# Designing a minibinder against protein-L-isoaspartate O-methyltransferase

An exposed strand edge poses a chemical problem: its backbone groups can hydrogen-bond to water as readily as to a protein. A binder must pair with them while accommodating the charged and nonpolar side chains nearby. The site considered here, a strand edge beside a helix, belonged to protein-L-isoaspartate O-methyltransferase from Acidobacteriota.

Target sequence: MGNGRNGDAVPSPQSPGRQGTSDVNGDWRGECERMVQDQIAARGLRDARVLSAMREVPRHLFVPAALRQHAYDDGALPIGEGQTISQPYIVAAMTEAARLRQGDRVLEIGTGSGYQAAVLGRLVDQVLSIERMVGLARRAHDALQSLGLEGVHLVVADGVEALRPGLVFDAVIVTAGAPAVSDRLRARLADGGRLIIPVGPLDIQTLLLVERQGRNFTESSLGGCVFVPLIGRSGWSSPQG

Starting minibinder: MIKLKAKVKDKDGEEVDVEIEVDESGNNSEINGVTPELYDEVMKEVDKLPEDDKEKIKKVLDEYIKDD

Predicted starting complex, target first:
Amino acid sequence: MGNGRNGDAVPSPQSPGRQGTSDVNGDWRGECERMVQDQIAARGLRDARVLSAMREVPRHLFVPAALRQHAYDDGALPIGEGQTISQPYIVAAMTEAARLRQGDRVLEIGTGSGYQAAVLGRLVDQVLSIERMVGLARRAHDALQSLGLEGVHLVVADGVEALRPGLVFDAVIVTAGAPAVSDRLRARLADGGRLIIPVGPLDIQTLLLVERQGRNFTESSLGGCVFVPLIGRSGWSSPQG
Amino acid sequence: MIKLKAKVKDKDGEEVDVEIEVDESGNNSEINGVTPELYDEVMKEVDKLPEDDKEKIKKVLDEYIKDD
């Protein structure tokens, strides 16, 4: 049974045999390889490019210092401002579902820690990521800059309304749960574009793949998930604690 | 790192803080406070920068912000 969670994982056991005292600063590649093997490949994700990108991104740089010993655990972690860094499996699953090509233009909505943006930046030449909270955006920018990734641009804004009106993307990845797929988001898809978005009530969502073909859109389910709420014109008006 | 920090006025005359950072290669950026409606006012501030810095910031703003 796949865990369809983004943001907050559906409870699953921690990987057997993992100890809470690993030194991720010194041996993060070993921890990262175990994460990819045990949490991602073992769950059936087979896209070699996505698996390689997951191996190359030092996830521990995207978590608060107090939580770095947990960076490679099979789950989401809090990053402040009521936000989370998504479970590694969910990041990989959303990335694979987007069916990326190197020349694709990719939009992320909800930069958060910057981890998803970093994974995308290993796969495509152009990533634009939107974050409404300036503090999160600044920390994400610092982390992304430290990796020397090319073509990753952050915009501090409430939504796609901050972008020029005619800008479209080959893939749009939304890392927060929305009540519905808005027309504003559909309008940002190029022909053949893919939108990956959690949709549903605040306590549980379905991860949807929306594909554009001309004027038509198709939707399919990628499974159940739980994300923090997307706030803005394409999401909720408030977090509704 | 190329940095611009400025205050500009929106259509209602209200001050908006603008902050733009672009690395020296132009490959990474953070854009805060800029919208299509503010583009012209922001470019007045960008135009005060050295030509190379101006061109790198303008490239990013034209790609993502400037209305047609």
């Amino acid at each position: 049974m796949g865990n369809g969670r983004n943001g907050d994982a559906v409870p699953s056991p921690q990987s057997p045999g993992r100890q809470g005292t690993s030194d991720v600063n010194g041996d993060w590649r070993g921890e990262c390889e175990r994460m990819v093997q045990d949490q991602i490949a073992a769950r059936g994700l087979r896209d070699a490019r996505v698996l390689s990108a997951m191996r190359e991104v030092p996830r521990h740089l995207f978590v608060p210092a107090a939580l770095r010993q947990h960076a490679y655990d099979d789950g989401a972690l809090p990053i402040g401002e009521g936000q989370t860094i998504s479970q590694p499996y969910i990041v990989a699953a959303m990335t694979e579902a987007a069916r990326l090509r190197q020349g694709d233009r990719v939009l992320e909505i909800g930069t958060g820690s910057g981890y998803q943006a970093a994974v995308l930046g290993r796969l495509v030449d152009q990533v634009l990521s939107i974050e409404r909270m300036v503090g999160l955006a600044r920390r994400a920018h610092d982390a992304l800059q430290s990796l020397g990734l090319e073509g990753v641009h952050l915009v501090v804004a409430d939504g796609v309304e901050a972008l020029r009106p005619g800008l479209v993307f080959d893939a749009v990845i939304v890392t927060a749960g929305a009540p519905a797929v808005s027309d504003r988001l559909r309008a940002r898809l190029a022909d053949g574009g893919r939108l990956i978005i959690p949709v549903g009530p605040l306590d549980i969502q379905t991860l949807l793949l929306v594909e554009r073909q001309g004027r038509n859109f198709t939707e399919s389910s990628l499974g159940g998930c739980v994300f923090v709420p997307l706030i803005g014109r394409s999401g909720w008006s408030s977090p509704q604690g | 790192m190329i940095k611009l920090k400025a205050k500009v006025k929106d259509k209602d005359g209200e001050e908006v803080d603008v902050e733009i950072e672009v690395d020296e290669s132009g490959n990474n950026s953070e854009i805060n406070g800029v919208t299509p409606e503010l583009y012209d006012e922001v470019m007045k501030e960008v135009d005060k920068l050295p030509e190379d810095d101006k061109e790198k910031i303008k490239k990013v703003l034209d790609e993502y912000i400037k209305d047609d």

All structures and binding effects were computed, and none has been tested experimentally.

The binder's third strand paired with the target through backbone hydrogen bonds from Ser29 and Ile31 to target Leu154 and Val156. Its second strand faced the target helix bearing Arg138, and its second helix lay near target Leu128, His153 and Arg164. Each design was compared with its parent, the best design up to that point. Throughout, residues numbered above 100 belong to the target and the rest to the binder.

## 1. E30D+E63K

Binder Glu30, in the third strand, lay against target Arg138, His141 and Val156 and formed a salt bridge with Arg138. Glu63, in the second helix, paired with target Arg105. The combined edits were predicted to reduce affinity, and the starting design remained the parent.

Asp30 touched His141 and Leu154, while Lys63 hydrogen-bonded to Gln126 and kept the backbone bond to Arg164. Shortening one acid and reversing the other's charge had removed both salt bridges, but either edit could have caused the decline.

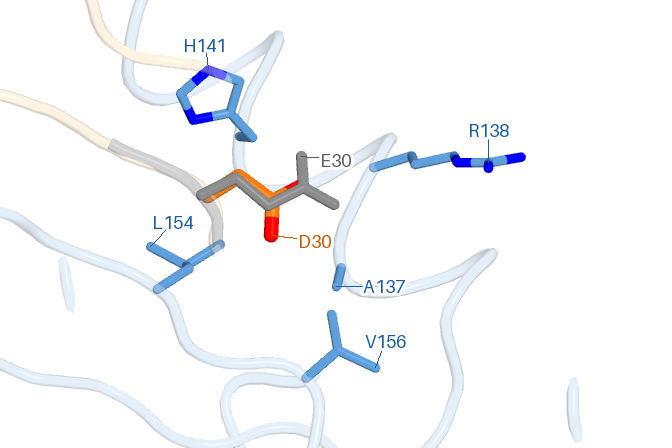
E30D is shown with the old side chain in gray, the new one in orange, and target Ala137, Arg138, His141, Leu154 and Val156 in blue. Only one of the repeated predictions is pictured each time, with dashes for its possible hydrogen bonds; the text counts only contacts that most of the models share.

## 2. T35D

Binder Thr35, in the loop after the third strand, only grazed target Ala162. Relative to the parent, T35D was predicted to bind better, and it was carried forward.

Asp35 rested more fully against Ala162, and neighboring Pro36 gained contact with target Leu163. No salt bridge appeared, so the benefit may have come from better seating of the loop.

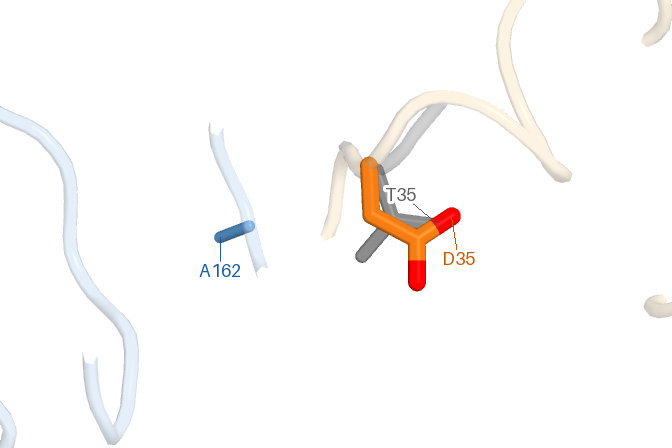
T35D is shown beside target Ala162.

## 3. N28I

Binder Asn28, in the third strand, hydrogen-bonded to the backbone of target Leu149, Gly151 and Val152. The N28I variant was expected to bind far less strongly and was discarded.

No reliable binding pose emerged. Isoleucine's branched hydrocarbon side chain cannot form hydrogen bonds, which plausibly made it a poor partner for this exposed backbone.

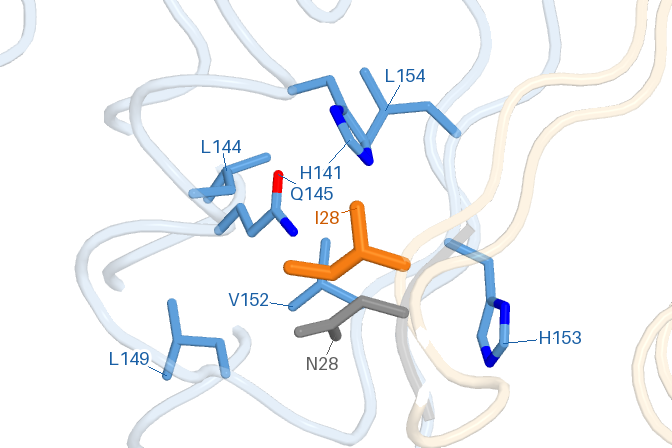
N28I is shown among target His141, Gln145, Leu149 and Val152.

## 4. E19F

Binder Glu19, in the second strand, formed a salt bridge with target Arg138. E19F was predicted to be affinity-neutral and was not retained.

Phe19 lay against Arg138, and binder Glu21 gained a hydrogen bond to target His141. Arginine can accommodate an aromatic ring as well as an acid, so the new contacts may have offset the lost charge pair.

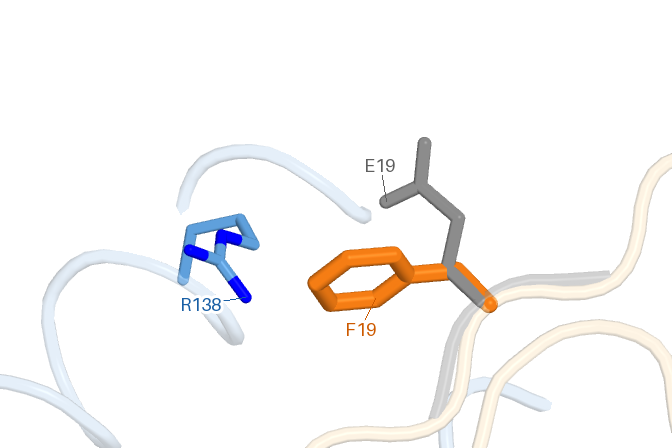
E19F is shown beside target Arg138.

## 5. E21R+D23S

Binder Glu21, in the second strand, also paired with target Arg138, while Asp23, in the following loop, brushed Gln145. Against the parent, the variant showed better predicted binding and took its place.

Arg21 lay along Arg138 and His141 and formed a salt bridge with target Asp142, despite the like charge of Arg138. Ser23 still made only glancing contact with Gln145. Removing two acids may have suited the neighborhood of Asp142, although neither edit was tested alone.

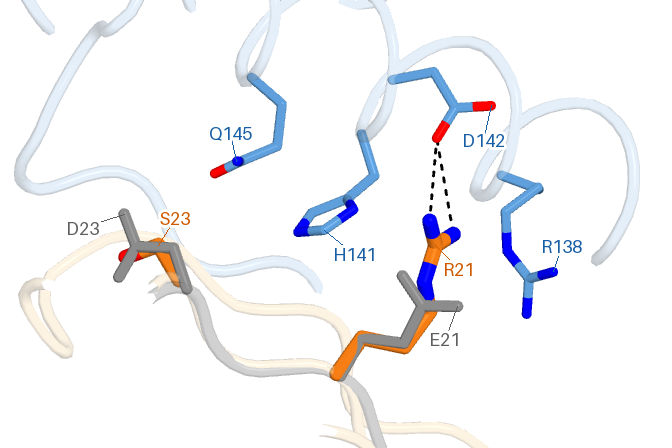
E21R+D23S is shown with target Arg138, His141, Asp142 and Gln145.

## 6. R21K+N28E

Binder Arg21 contacted target Arg138, His141 and Asp142, and Asn28 bonded to the backbone of Leu149 and Val152. The modeled variant bound far less strongly, so the parent was kept.

It could not be placed on the target with confidence. Lysine preserved the charge at position 21, whereas glutamate cannot donate hydrogen bonds to backbone carbonyls as asparagine does. N28E was therefore the likelier cause, though this was not isolated.

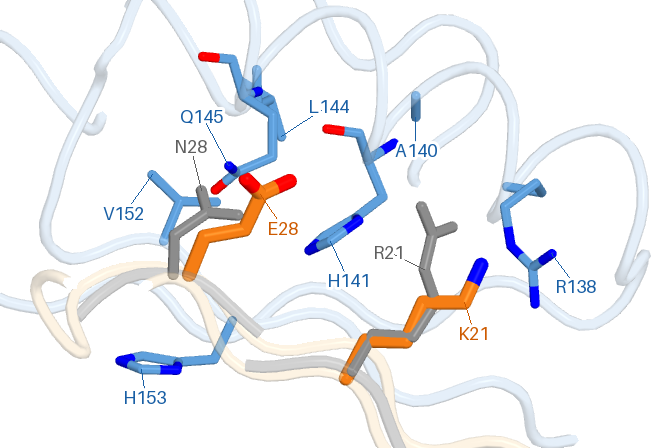
R21K+N28E is overlaid on the parent's pose near target Arg138, His141, Gln145 and Val152.

## 7. Y64F

Binder Tyr64, in the second helix, rested against target Leu128 and His153 and shared a backbone hydrogen bond with Arg164. Y64F left predicted affinity about unchanged and was not adopted.

Phe64 preserved these contacts and also touched Gln126. The tyrosine hydroxyl thus appeared dispensable.

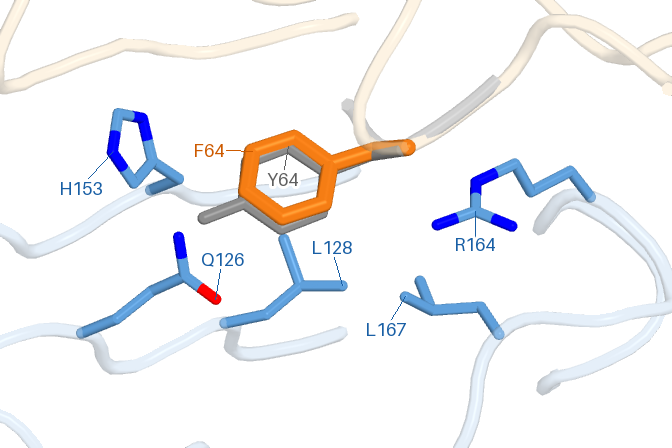
Y64F is shown with target Gln126, Leu128, His153, Arg164 and Leu167.

## 8. R21I

Binder Arg21 lay across target Arg138 and His141 and paired with Asp142. Compared with the parent, R21I was predicted to bind about equally well, and arginine stayed.

Ile21 touched only Arg138. Elsewhere, binder Glu30 gained contact with Leu154, Asn27 made a backbone hydrogen bond to His153, and Lys3 approached the like-charged Arg138. The Asp142 salt bridge seemed unnecessary, so the gain in design 5 may have owed more to removing acids than to adding arginine.

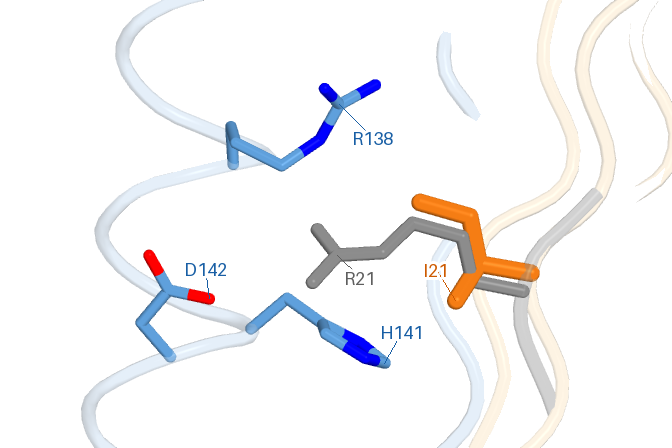
R21I is shown with target Arg138, His141 and Asp142.

## 9. S25D

Binder Ser25, in the loop before the third strand, made slight contact with target Glu150. The S25D variant was expected to bind about as strongly as the parent and was set aside.

Asp25 found no stable partner. Binder Asn27 lost its hydrogen bond to Glu150, and Ser29 exchanged a backbone bond to Val152 for one to His153. The loop apparently tolerated this rearrangement.

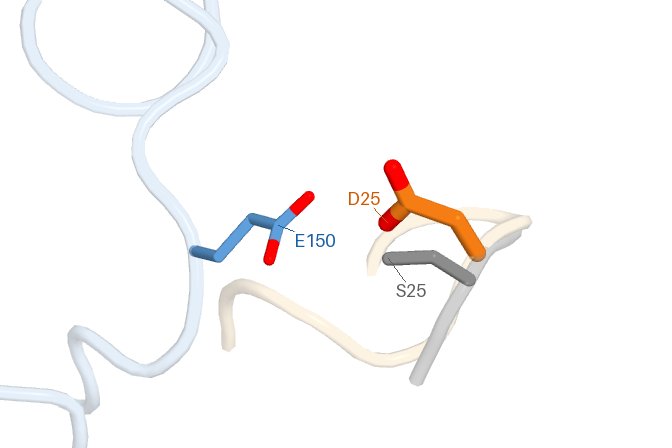
S25D is shown near target Glu150.

## 10. E30L

Binder Glu30 lay against target Arg138 and His141, forming a salt bridge with the arginine. E30L was predicted to enhance affinity and became the new parent.

Leu30 nestled among Ala137, Arg138, His141 and Leu154. Binder Asn27 gained a hydrogen bond to His153 but lost those to Glu150 and Val152, and Asn28 also released Val152. Nonpolar contact between the target's helix and strand probably outweighed the salt bridge. The shorter, charged Asp30 of design 1 had given up that bridge without offering comparable hydrophobic surface.

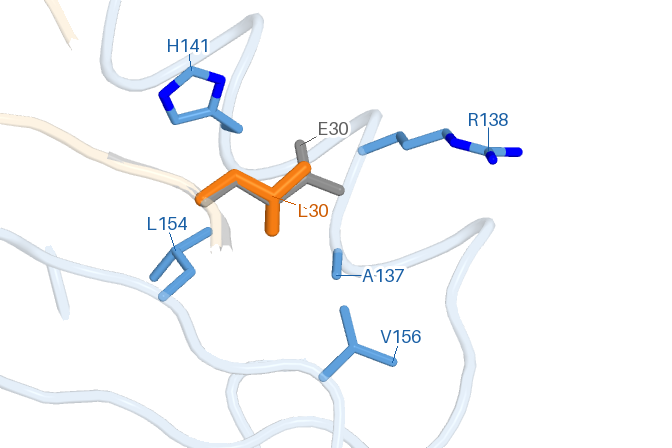
E30L is shown among target Ala137, Arg138, His141, Leu154 and Val156.

## 11. V34A

Binder Val34, in the loop after the third strand, just reached target Ala162. Relative to the parent, V34A bound similarly in the model and was not kept.

Ala34 made the same marginal contact, suggesting that valine's extra methyl groups contributed little.

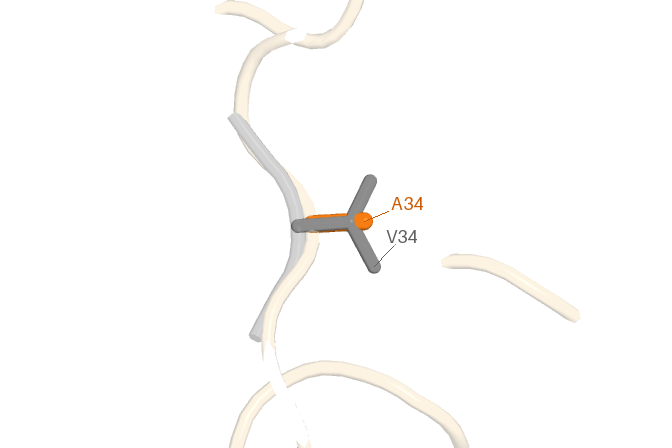
V34A is shown with no target residue close enough to be drawn.

## 12. N28R

Binder Asn28 now hydrogen-bonded to target His141, Gln145 and the Leu149 backbone. The N28R variant was expected to bind about as strongly, and asparagine was retained.

Arg28 kept the bond to Leu149, lay against Leu144 and Gln145, and formed a salt bridge with Glu150. Unlike isoleucine or glutamate, arginine is a good hydrogen-bond donor, which may explain why it was tolerated.

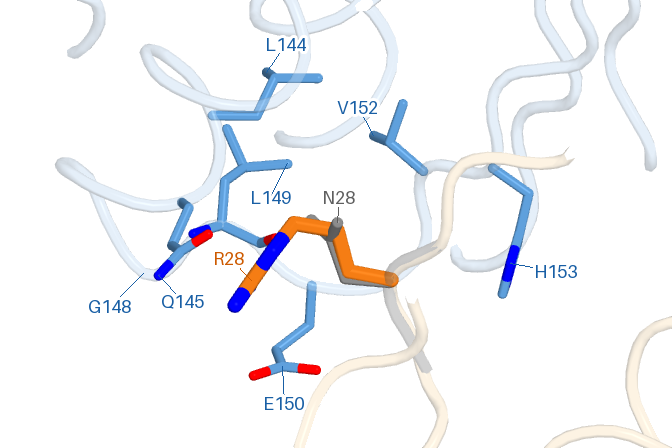
N28R is shown with target Leu144, Gln145, Leu149 and Glu150.

## 13. N27D+N28Y

Binder Asn27, in the loop entering the third strand, bonded to target Gly151 and His153, while Asn28 bonded to His141, Gln145 and Leu149. The pair of edits was predicted to reduce affinity and was dropped.

Asp27 made backbone bonds to Gly151 and Val152 but sat against the like-charged Glu150. Tyr28 contacted His141, Leu144, Gln145 and Val152, bonding to the backbone of His141 instead of Leu149. Binder Leu30 lost contact with Ala137 and Arg138. Charge repulsion, the bulky ring or both may have unsettled the strand.

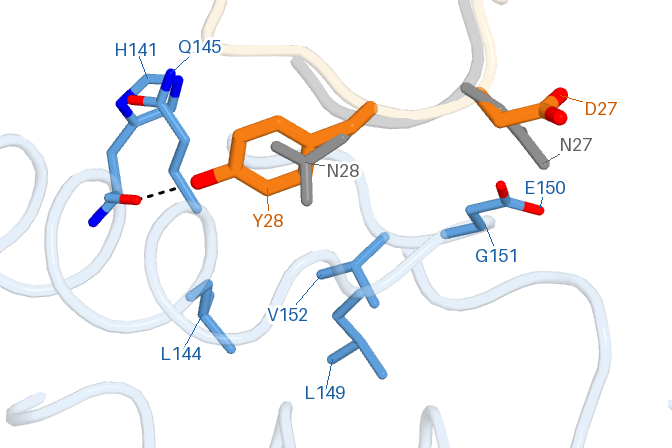
N27D+N28Y is shown with target His141, Gln145, Leu149, Glu150 and Val152.

## 14. N28L+D35Y

Binder Asn28 linked target His141, Gln145 and Leu149, while Asp35 rested against Ala162. Compared with the parent, predicted binding was far worse, and neither edit was kept.

Leu28 touched only His153, and Tyr35 contacted Glu161 and Ala162. Binder Met1 left His141 and Gln145, and Arg21 lost Asp142, although Ser29 and Tyr64 gained contacts. These shifts suggested an altered pose. A nonpolar residue at position 28 recalled design 3, but D35Y could also have contributed.

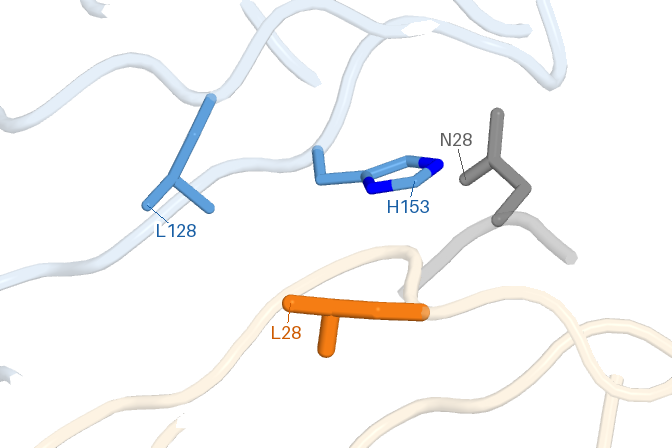
N28L is shown near target Leu128 and His153, with the parent binder overlaid on the new pose.

## 15. N28Y+S29A

Binder Asn28 bonded to target His141, Gln145 and Leu149. Its strand neighbor Ser29 paired with the backbone of Val152 and Leu154 and hydrogen-bonded to His153. The variant was expected to bind far less strongly, and the parent stood.

Tyr28 lay against Gln145, Gly148 and Leu149, bonding to the backbone of the latter two. Ala29 still touched His153 but kept only the hydrogen bond to Leu154. Binder Gly26 and Tyr64 gained bonds to His153, while Met1, Ser25 and Asn27 lost contacts. Reaching Leu149 was evidently insufficient, and either tyrosine's bulk or the missing serine hydroxyl may have disturbed strand pairing.

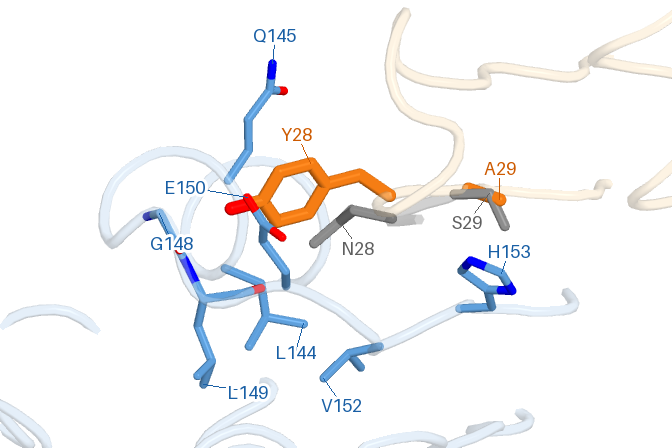
N28Y+S29A is shown with target Gln145, Gly148, Leu149, Val152 and His153.

## 16. E55K

Binder Glu55, in the second helix, had no persistent contact with the target. E55K was predicted to be affinity-neutral and was not retained.

Lys55 likewise made no lasting contact, consistent with a position outside the interface.

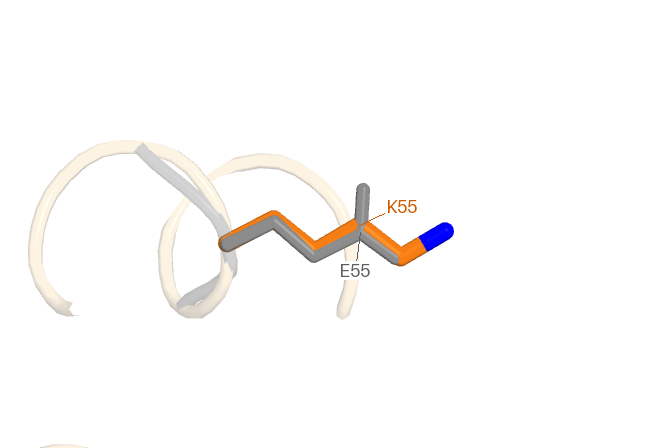
E55K is shown with no target residue near enough to be drawn.

## The resulting binder

The best design overall was design 10, which carried E21R+D23S+E30L+T35D. It was predicted to bind far better than the starting design, and its interface was modeled with confidence.

Final sequence: MIKLKAKVKDKDGEEVDVEIRVSESGNNSLINGVDPELYDEVMKEVDKLPEDDKEKIKKVLDEYIKDD

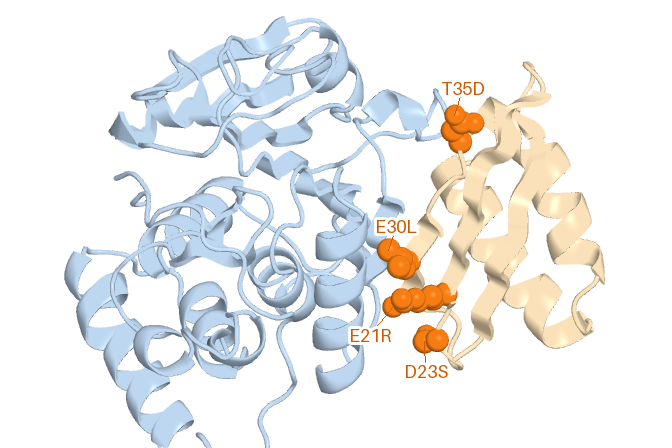
The final complex is shown with the target in pale blue, the binder in pale orange, and side chains that differ from the start as orange spheres.

## What the predictions favored

The modeled interface centered on strand pairing between binder Ser29 and Ile31 and target Val152, Leu154 and Val156. Beside it, the predictions favored a hydrophobic leucine at binder position 30, between target Ala137, Arg138, His141 and Leu154. Position 28 suited a hydrogen-bond donor, asparagine or arginine, directed toward the target's Leu149 backbone, and position 35 favored aspartate over threonine against Ala162.

The periphery was more permissive. Binder position 64 accepted either aromatic ring tried against target Leu128 and His153, position 19 accepted glutamate or phenylalanine, and position 21 accepted arginine or isoleucine. Replacing the acids at 21 and 23 together was favorable, whereas edits at 25, 34 and 55 mattered little.

The clearest edit to avoid was isoleucine at binder position 28. Leucine, glutamate and tyrosine there also accompanied weaker predicted binding, though always alongside a second edit. The same qualified caution applied to an acid at 27 near target Glu150, to losing the Ser29 hydroxyl near His153, and to shortening Glu30 while reversing the charge of Glu63 opposite Arg105.